Tuning an antibody Fv against a bacterial ferredoxin

One aspartate stood out on this target, sitting on a strand where three residues of the starting antibody's CDR-H2 loop converged. The target was the ferredoxin subunit of nitrite reductase and ring-hydroxylating dioxygenase from Chromatiaceae, possibly a single domain of it. All structures here were predicted, and every verdict on binding was computed from them rather than measured.

Target sequence: MEFHTVAHEGDIPPGTMKGVTIGRKQILVTNIDGDYFAIGNICTHFGGELDKGTLDGKVVTCRRHQAQFDVTTGECLARPAKKDEPAFEVKVEDGDILVGL

Starting Fv: VH: QVQLVQSGAEVKKPGASVKVSCRASGYDFTSSEFSWVRQAPGQGLEWMGWILPRSGVTDYSQKLQGRVTMTTDTSTNTVYMELRTLQSDDTAVYYCARENYATPGQPPRRNEMVWGQGTTVTVSS VL: DVVMTQSPLSLPVTLGQPASISCRSSQSLIAANRITFLNWFQQGPGQSPRRLIYKVSNRDSGVPDRFSGSGSGTDFTLKISRVEAEDVGVYYCMQSGRRPPTFGGGTKVEIK

The predicted pose of the binder on its target:
């Protein structure tokens, strides 16, 4: 697993999110009350970039199909028929936000 | 200064429904998460579900799926929990609880949880 | 579902003495970002629950510093450094990192 810098702490204020690309993977980074989380950015319901949707508390809603995911775990909230997003390690070092792949 | 005030006690017969209200004051209602937790007499706490008032998103315990509905009224800062097809083992004290999330462009709030006073629901024939 | 097992079920304590409550989860609570959503609640007689601890070791607003939480993975502990009369009641651990959130069975603390 390698860690990649995706942003500085000030780039993603609390209650906001940012889509980033690391190689071929699109990652959604969220800041929930000062804690950073990283999940897949491509809605598993076939399309839609989650960073273009809405974030309400810990729940992101896909703009296209209104699929809903808990950003802290990647779990799909519309069970049982829907697939979860992958969750990734995230840490802060020297003011930088890093995501592990 | 933050309060959650719940509706009064209810006595119901099996098969009926109950709708408990939880009125919030003092916080931005739409940046909140409200949870419902019940406690049968002499028993522990059981999570029932939560609702996000801004989006209306809910998540319910699998045990109660199909019988529970949580809704909000943002004009009165009130959350509702309706439990249908009541049975005797639904007799419990029902609590609402609130947590807030940070809102972009507003000062961070302290992480704290506030509970309502509880609503006793008794189901008996 | 994650099963939370508390011990002891009943804990008679002497005023001014320490108390310790254990909570064990059926699976690890470490999330991908290494945050653990393990909470502790206290419910005094006839009262609503209140949260004491969130994220293993952080005290909620207004909670006295005699309460502390620790642990990782599957094993967690709530400690009261010096029990006071108002500390009586039932204590619950609760995880909220895995769906659904689940509570422990409770530990009744009473003055002997």
């Amino acid at each position: 697993m390698e860690f990649h810098t995706v942003a500085h702490e000030g780039d993603i204020p609390p209650g906001t999110m940012k889509g980033v690309t690391i190689g071929r993977k699109q990652i959604l980074v969220t800041n929930i009350d000062g804690d950073y989380f990283a999940i897949g950015n491509i809605c598993t319901h076939f399309g839609g970039e989650l960073d273009k949707g809405t974030l309400d508390g810990k729940v992101v809603t896909c703009r296209r199909h209104q699929a809903q995911f808990d950003v802290t775990t990647g779990e799909c909230l519309a069970r049982p028929a829907k697939k979860d997003e992958p969750a990734f390690e995230v840490k802060v070092e020297d003011g930088d936000i890093l995501v592990g792949l | 200064q933050v309060q959650l005030v719940q509706s009064g006690a209810e006595v119901k017969k099996p098969g009926a429904s109950v709708k408990v209200s939880c009125r919030a004051s003092g916080y931005d209602f739409t940046s909140s998460e409200f949870s419902w937790v019940r406690q049968a007499p002499g028993q522990g706490l059981e999570w029932m579900g939560w609702i996000l008032p801004r989006s209306g998103v809910t998540d319910y315990s699998q045990k109660l799926q199909g019988r529970v509905t949580m809704t909000t009224d943002t004009s009165t800062n009130t959350v509702y929990m309706e439990l249908r097809t009541l049975q005797s083992d639904d007799t419990a004290v029902y609590y609402c609880a609130r947590e807030n999330y940070a809102t972009p462009g507003q000062p961070p709030r302290r992480n704290e949880m506030v509970w309502g006073q509880g609503t006793t629901v008794t189901v008996s024939s | 579902d994650v099963v939370m097992t508390q011990s002891p079920l009943s804990l008679p304590v002497t005023l001014g003495q320490p108390a310790s409550i254990s909570c064990r989860s059926s699976q690890s609570l470490i999330a991908a970002n290494r945050i653990t959503f393990l909470n502790w609640f206290q419910q005094g007689p006839g009262q609503s629950p209140r949260r004491l601890i969130y994220k293993v070791s952080n005290r909620d607003s207004g909670v006295p510093d005699r309460f502390s939480g620790s642990g990782s993975g599957t094993d967690f502990t709530l400690k009261i450094s010096r029990v006071e009369a108002e500390d009586v009641g039932v204590y619950y651990c609760m995880q909220s990192g895995r769906r659904p959130p689940t509570f422990g069975g409770g530990t009744k603390v009473e003055i002997k």

H: and L: mark the binder's heavy and light chains, numbered sequentially rather than by an antibody scheme, and residues without a prefix belong to the target. The aspartate was Asp56, met by H:Leu52, H:Arg54 and H:Ser55. CDR-H3 reached toward Pro14, Ile32 and Asp33, while the light chain covered Asp35 to Phe37, Glu75 to Leu77, and Glu89. Each variant was built on the best design so far, called the baseline, and compared with it.

The first variant put lysine in place of L:Ala31 and proline in place of L:Ala32, which, from what the model says, likely enhanced binding. In CDR-L1, the alanine at position 32 had rested on Ala87, whereas the proline lay against Phe88 and Glu89. The lysine only grazed Thr72 and Thr73. Proline's ring may have both stiffened the loop and filled space, though neither change was tested alone. Both were carried forward.

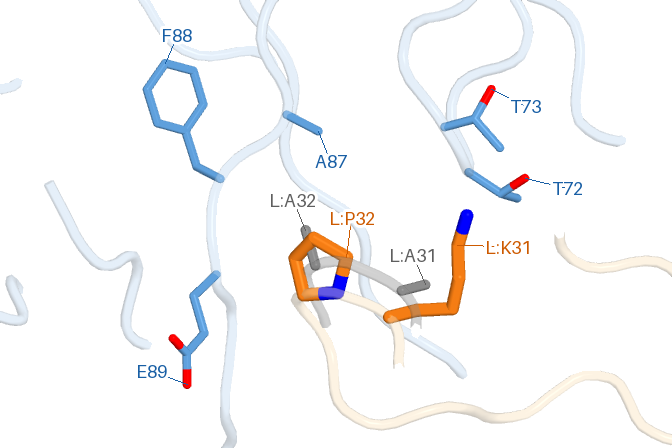
Lysine at L:31 and proline at L:32 near Thr72, Phe88 and Glu89, with old side chains gray, new ones orange and target residues blue. Each close-up shows one of several predicted models, with close polar atoms joined by dashes; the description keeps to bonds found in a majority of the models.

With leucine in place of H:Thr30, alanine in place of H:Pro53 and isoleucine in place of H:Val57, the predicted association seemed to improve. Only the isoleucine held steady contact, lying on Val59 and Gln68 as the valine had. Its extra carbon may have fitted that patch more snugly, but the contacts did not settle the cause. All three joined the baseline.

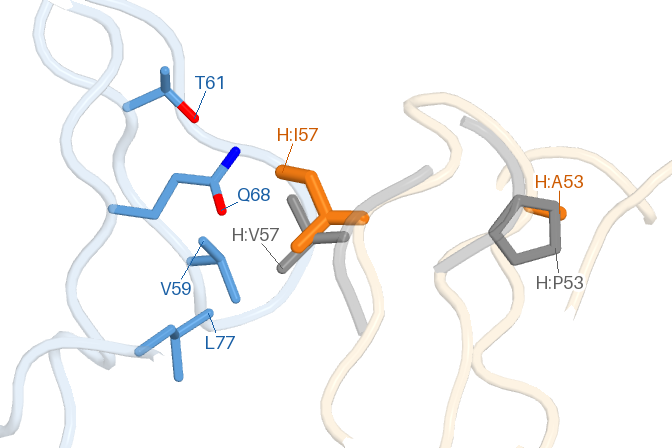
Isoleucine at H:57 and alanine at H:53, shown with Val59, Gln68 and Leu77.

Against that baseline, methionine in place of L:Ile35 and isoleucine in place of L:Lys55 sharply lowered predicted affinity. The model could no longer place the binder with confidence. Both original residues had met Asp35, the isoleucine by packing and the CDR-L2 lysine through a salt bridge, so disturbing the two together may have been too much.

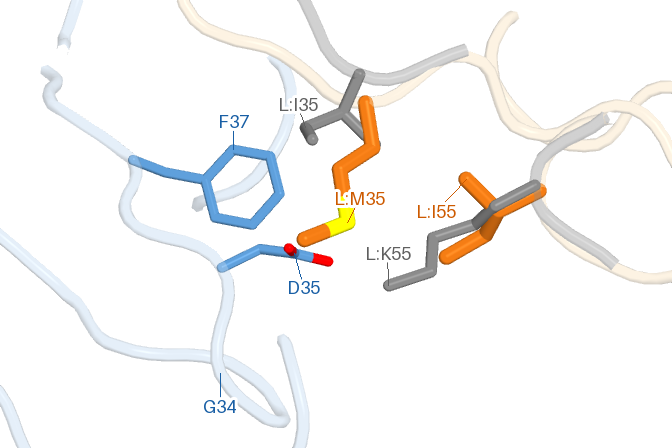
Methionine at L:35 and isoleucine at L:55, laid onto the baseline pose near Asp35 and Phe37.

The next variant had glycine in place of H:Ser55, lysine in place of H:Arg109, isoleucine in place of L:Asn33 and glutamine in place of L:Arg34. By the model's account, it likely weakened binding greatly, and no reliable complex emerged. The serine had hydrogen-bonded to Asp56, the asparagine to the Tyr36 backbone, and L:Arg34 had paired with Glu89. Several polar links were therefore put at risk at once.

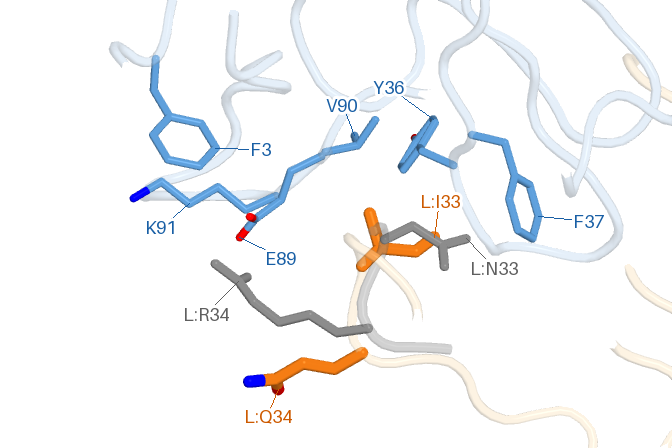
Isoleucine at L:33 and glutamine at L:34, laid onto the baseline pose near Tyr36, Phe37 and Glu89.

With isoleucine in place of H:Leu52 and serine in place of H:Ala102, the modelled association seemed to deteriorate badly. The serine added a hydrogen bond to Asp33, but the isoleucine kept only Asp56 and lost Val59. H:Tyr101 also let go of Asp56. Isoleucine branches closer to the backbone than leucine, which may have left it unable to span both target residues.

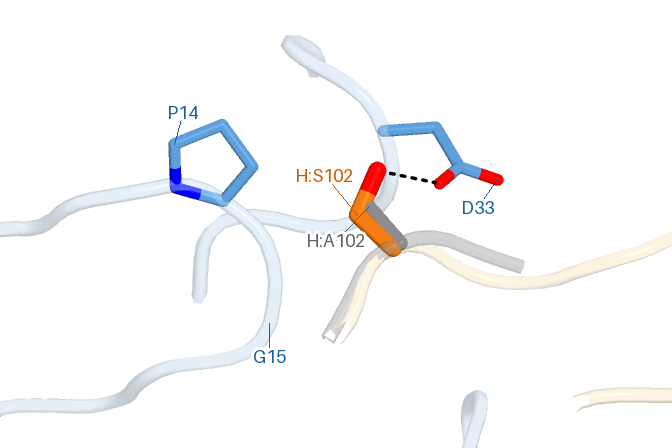
Serine at H:102 beside Pro14, Gly15 and Asp33.

Glycine in place of both H:Asn111 and L:Arg34 kept predicted affinity at about baseline. The asparagine had no steady contact to lose, but the arginine's salt bridge with Glu89 disappeared. That pair was apparently dispensable, as charge pairs exposed to water often are. The baseline stayed unchanged.

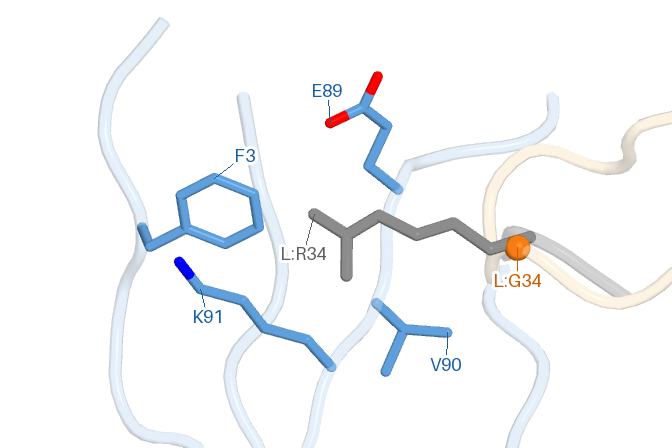
Glycine at L:34 near Glu89, Val90 and Lys91.

Histidine in place of H:Leu52, tryptophan in place of H:Pro104, and asparagine in place of both L:Pro32 and L:Gly97 likely cut binding severely, according to the model. No dependable pose was found. The leucine's cover of Val59 and H:Pro104's fit against Gly15 and Thr16 were both at stake, and replacing two prolines and a glycine could also have reshaped the loops.

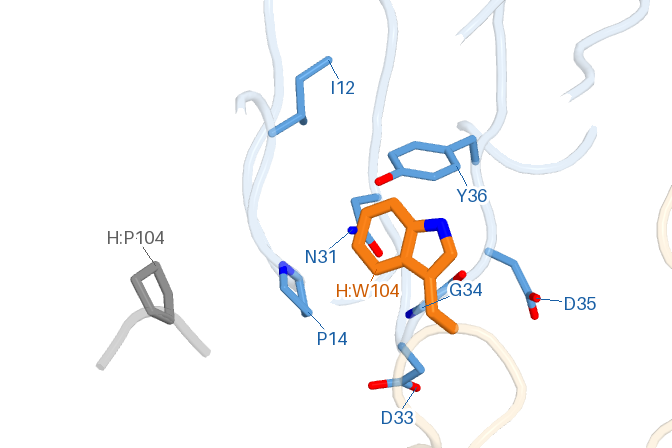
Tryptophan at H:104, laid onto the baseline pose near Pro14, Asp33 and Tyr36.

With glutamate in place of H:Asp59, phenylalanine in place of L:Arg34 and tyrosine in place of L:Ile35, the computed association seemed to worsen markedly. The phenylalanine leaned on Glu89, the tyrosine touched Phe37 as well as Asp35, and the glutamate still only brushed Leu77. However, L:Asn33 lost its bond to Tyr36, and H:Tyr101 shifted off Asp56. Since glycine had been tolerated at L:34, crowding by the rings seemed likelier than the missing charge as a cause.

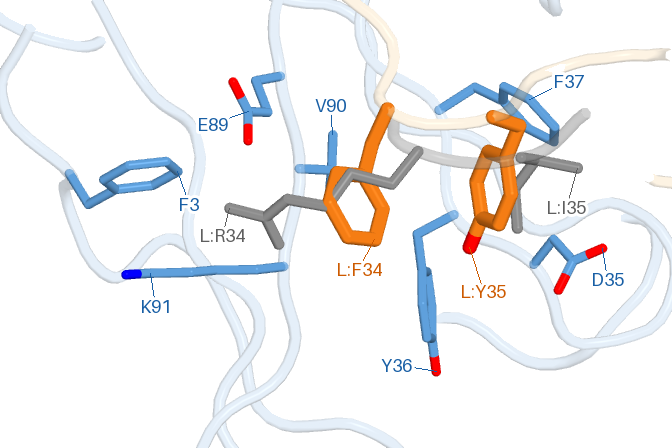
Phenylalanine at L:34 and tyrosine at L:35 near Asp35, Phe37 and Glu89.

Relative to the baseline, glutamine in place of H:Tyr101, valine in place of H:Arg109 and isoleucine in place of L:Pro32 lowered predicted affinity steeply. The tyrosine had bonded to Asp56 and lain against it and Gly57, whereas glutamine kept only Gly57. The isoleucine settled on Ala87 and Phe88, and the valine stayed clear of the target. Losing the broad aromatic ring was a plausible cause.

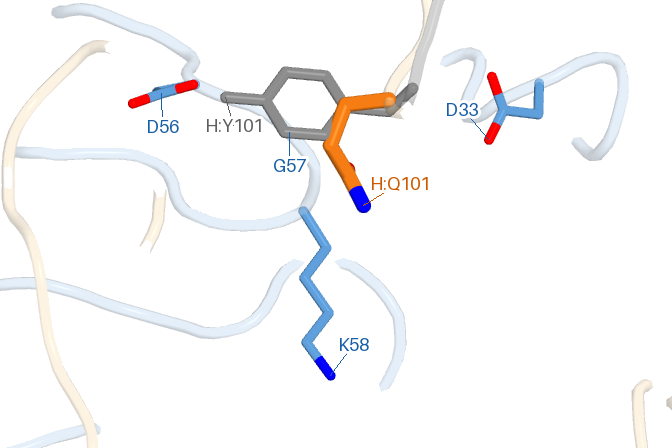
Glutamine at H:101 near Asp56, Gly57 and Lys58.

Another variant carried asparagine in place of H:Ser31, arginine in place of H:Glu99, glutamate in place of H:Gln106 and valine in place of L:Ile35. The model suggested that it likely strengthened binding. In CDR-H3, the glutamate at position 99 had made no steady contact, but the arginine formed a salt bridge with Asp33. H:Tyr101 moved from Asp56 onto Ile32 and Lys58, the valine kept the contact with Asp35, and the other two made no lasting contact. Reversing a charge near an acidic target residue was an appealing explanation, though it was not isolated. All four entered the baseline.

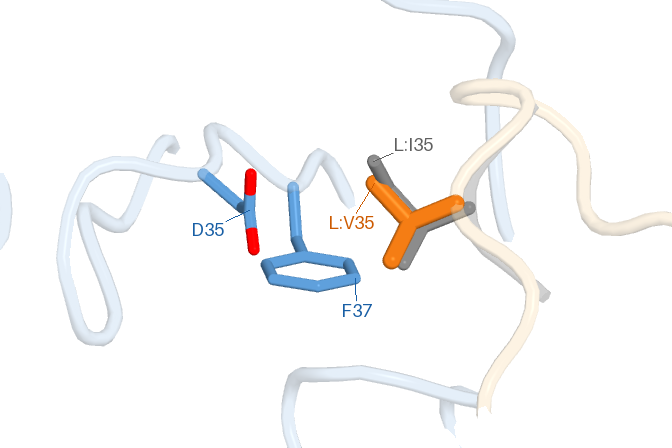
Valine at L:35 beside Asp35 and Phe37.

With isoleucine in place of H:Leu52, phenylalanine in place of H:Tyr101, leucine in place of L:Phe37 and serine in place of L:Lys55, the predicted association seemed to fall away sharply. The binder's placement became uncertain. Even the conservative swaps altered contact residues, among them L:Phe37, which had lain against the target's own Phe37, so no single change could be blamed.

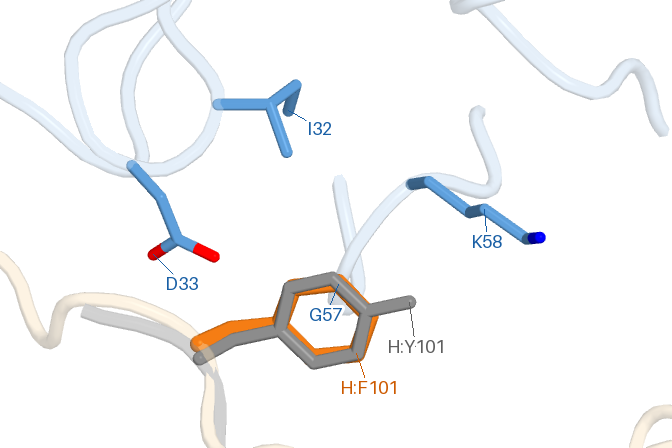
Phenylalanine at H:101 near Ile32, Gly57 and Lys58.

Valine in place of H:Ser55 and lysine in place of L:Asn33 took predicted affinity far below baseline. The new side chains still touched Asp56 and Phe37 respectively, but the hydrogen bonds to Asp56 and the Tyr36 backbone were gone. These positions appeared to need well-placed polar groups, with mere contact a poor substitute.

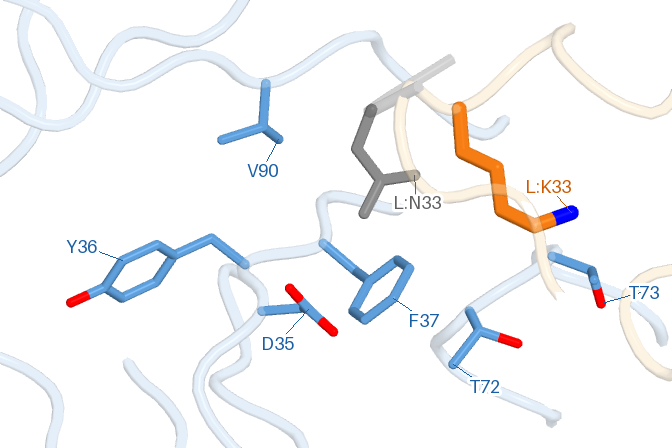
Lysine at L:33 near Tyr36, Phe37 and Thr72.

Valine in place of H:Trp50, leucine in place of H:Ile57, tyrosine in place of H:Arg99 and lysine in place of H:Tyr101 likely diminished binding greatly, in the model's view. The tryptophan had spanned Lys58, Val59 and Leu77, and valine reached none of them. The leucine preserved its position's contacts, but the Asp33 salt bridge vanished. The lysine gained one with Asp56 while leaving Ile32 and Lys58, evidently too little to offset the losses.

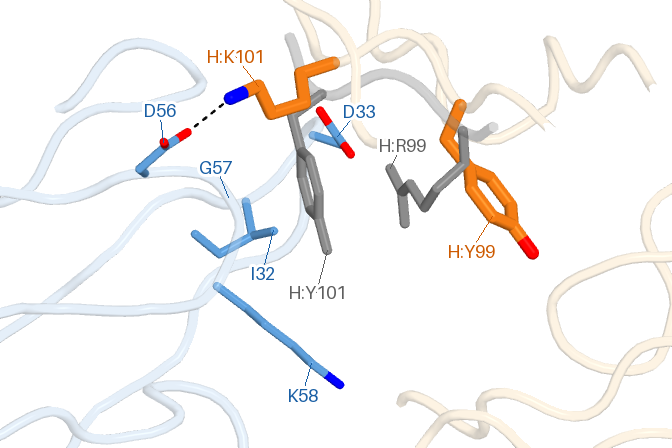
Lysine at H:101 and tyrosine at H:99 near Asp33, Asp56 and Lys58.

With valine in place of H:Ile57, glutamate in place of H:Asp59, methionine in place of H:Tyr101 and arginine in place of L:Ser96, the modelled association seemed to deteriorate severely. No trustworthy structure resulted. Valine had served in the starting design, so suspicion fell more on the lost ring, or on a positive charge introduced where the serine had skimmed Lys58.

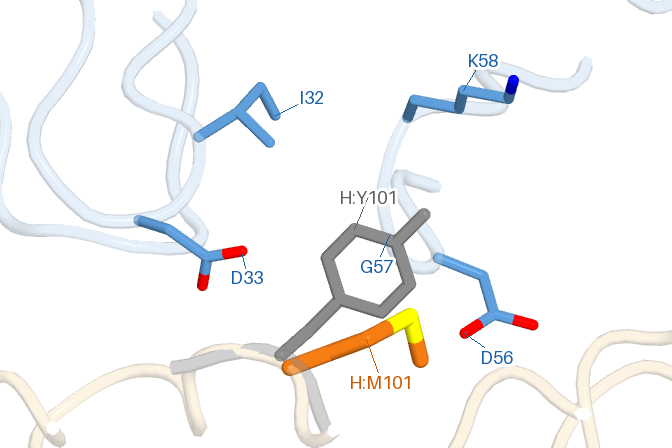
Methionine at H:101 near Ile32, Gly57 and Lys58.

Compared with the baseline, proline in place of H:Glu33, glycine in place of H:Asp59 and arginine in place of H:Tyr101 greatly reduced predicted affinity. The model offered no convincing arrangement. The two acids had only fringed Lys58 and Leu77. Removing one near Lys58 while adding an arginine may have created repulsion, besides sacrificing the tyrosine's packing.

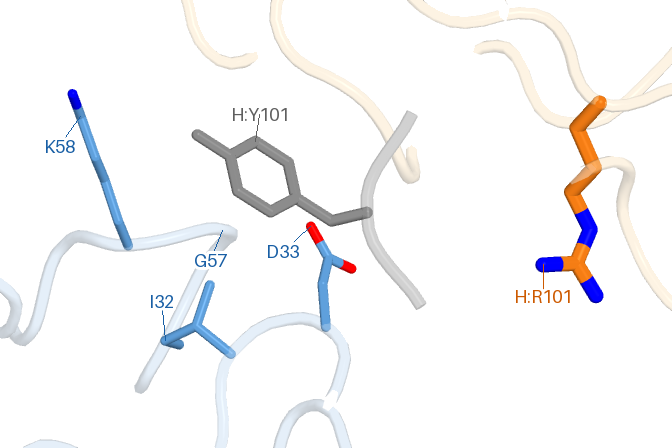
Arginine at H:101, laid onto the baseline pose near Ile32, Asp33 and Lys58.

From what the model says, lysine in place of H:Asn100 and leucine in place of L:Lys55 likely had little effect on binding. Position H:100 remained at the edge of Asp33. The Asp35 salt bridge was lost, while L:Lys31 found Glu75 and L:Asn33 switched its backbone partner from Tyr36 to Thr72. L:Lys55 therefore looked replaceable, perhaps with help from these new links. Neither change was kept.

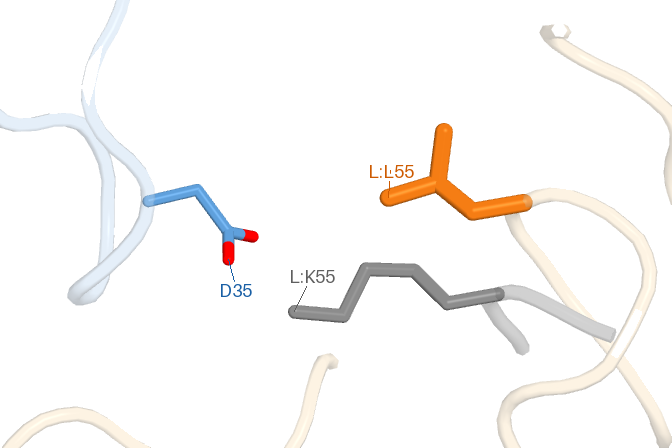
Leucine at L:55 beside Asp35.

With valine in place of H:Leu52 and serine in place of L:Asn33, the computed association seemed to weaken substantially. Each shorter residue kept one contact and dropped another: valine held Asp56 but missed Val59, and serine touched Phe37 without bonding to Tyr36. Reach appeared to matter, echoing the earlier isoleucine at H:52.

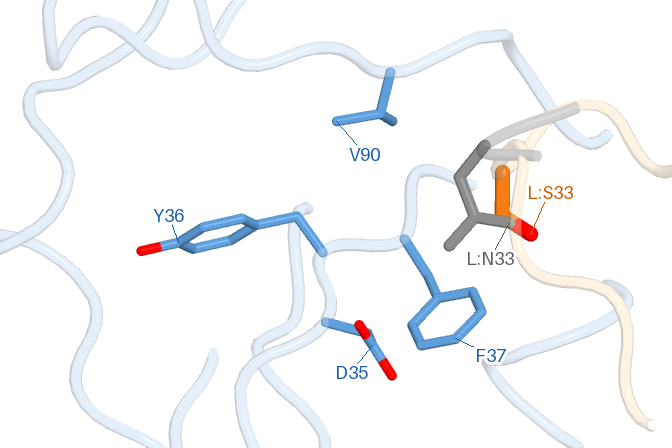
Serine at L:33 near Asp35, Tyr36 and Phe37.

Tyrosine in place of both H:Arg54 and L:Arg99, with lysine in place of both L:Pro32 and L:Ser96, left predicted affinity far under baseline. The pose could not be established. In CDR-L3, L:Arg99 had stretched along Glu75 and Leu77 and bonded to the Cys76 backbone, a role tyrosine probably could not copy. Packing on Asp56 and Phe88 was also at risk.

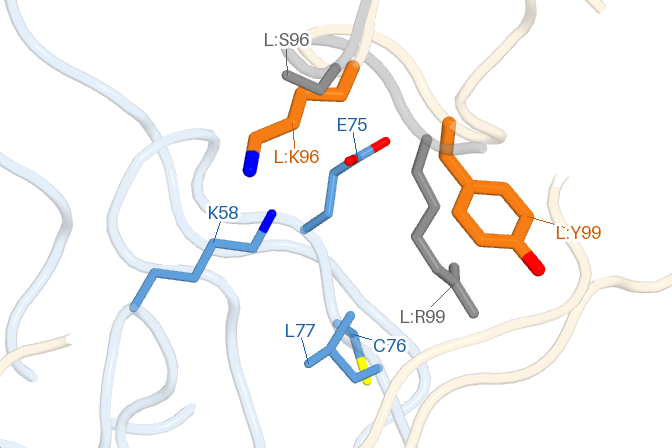
Tyrosine at L:99 and lysine at L:96, laid onto the baseline pose near Lys58, Glu75, Cys76 and Leu77.

The best design overall was the variant that introduced H:Arg99, together with the two sets of changes it inherited. It was predicted to bind far better than the start, with a confidently modelled interface.

Final Fv: VH: QVQLVQSGAEVKKPGASVKVSCRASGYDFLNSEFSWVRQAPGQGLEWMGWILARSGITDYSQKLQGRVTMTTDTSTNTVYMELRTLQSDDTAVYYCARRNYATPGEPPRRNEMVWGQGTTVTVSS VL: DVVMTQSPLSLPVTLGQPASISCRSSQSLIKPNRVTFLNWFQQGPGQSPRRLIYKVSNRDSGVPDRFSGSGSGTDFTLKISRVEAEDVGVYYCMQSGRRPPTFGGGTKVEIK

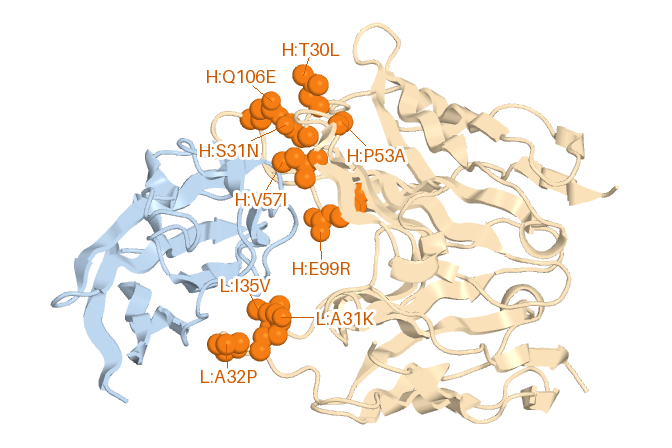
The whole final complex, with the target pale blue, the binder pale orange and side chains that differ from the start as orange spheres.

Although the changes were always tested in groups, the predictions favored a consistent interface. Around Asp56 and Val59, they favored a small hydrogen-bonding serine at H:55, leucine's reach at H:52, a broad tryptophan at H:50 and a branched hydrophobic residue at H:57. In CDR-H3, they favored arginine at H:99 facing Asp33 and tyrosine at H:101 across Ile32, Gly57 and Lys58. On the light chain, they favored proline at L:32, asparagine at L:33 bonding to the target backbone, a compact aliphatic residue at L:35, phenylalanine at L:37 and arginine at L:99. The salt bridges from L:34 and L:55 each looked optional. The predictions argued against bulky rings at L:34 and L:35 together, early branching at H:52, and trading the tyrosine's packing or the well-placed hydrogen bonds for a new charge or simple contact.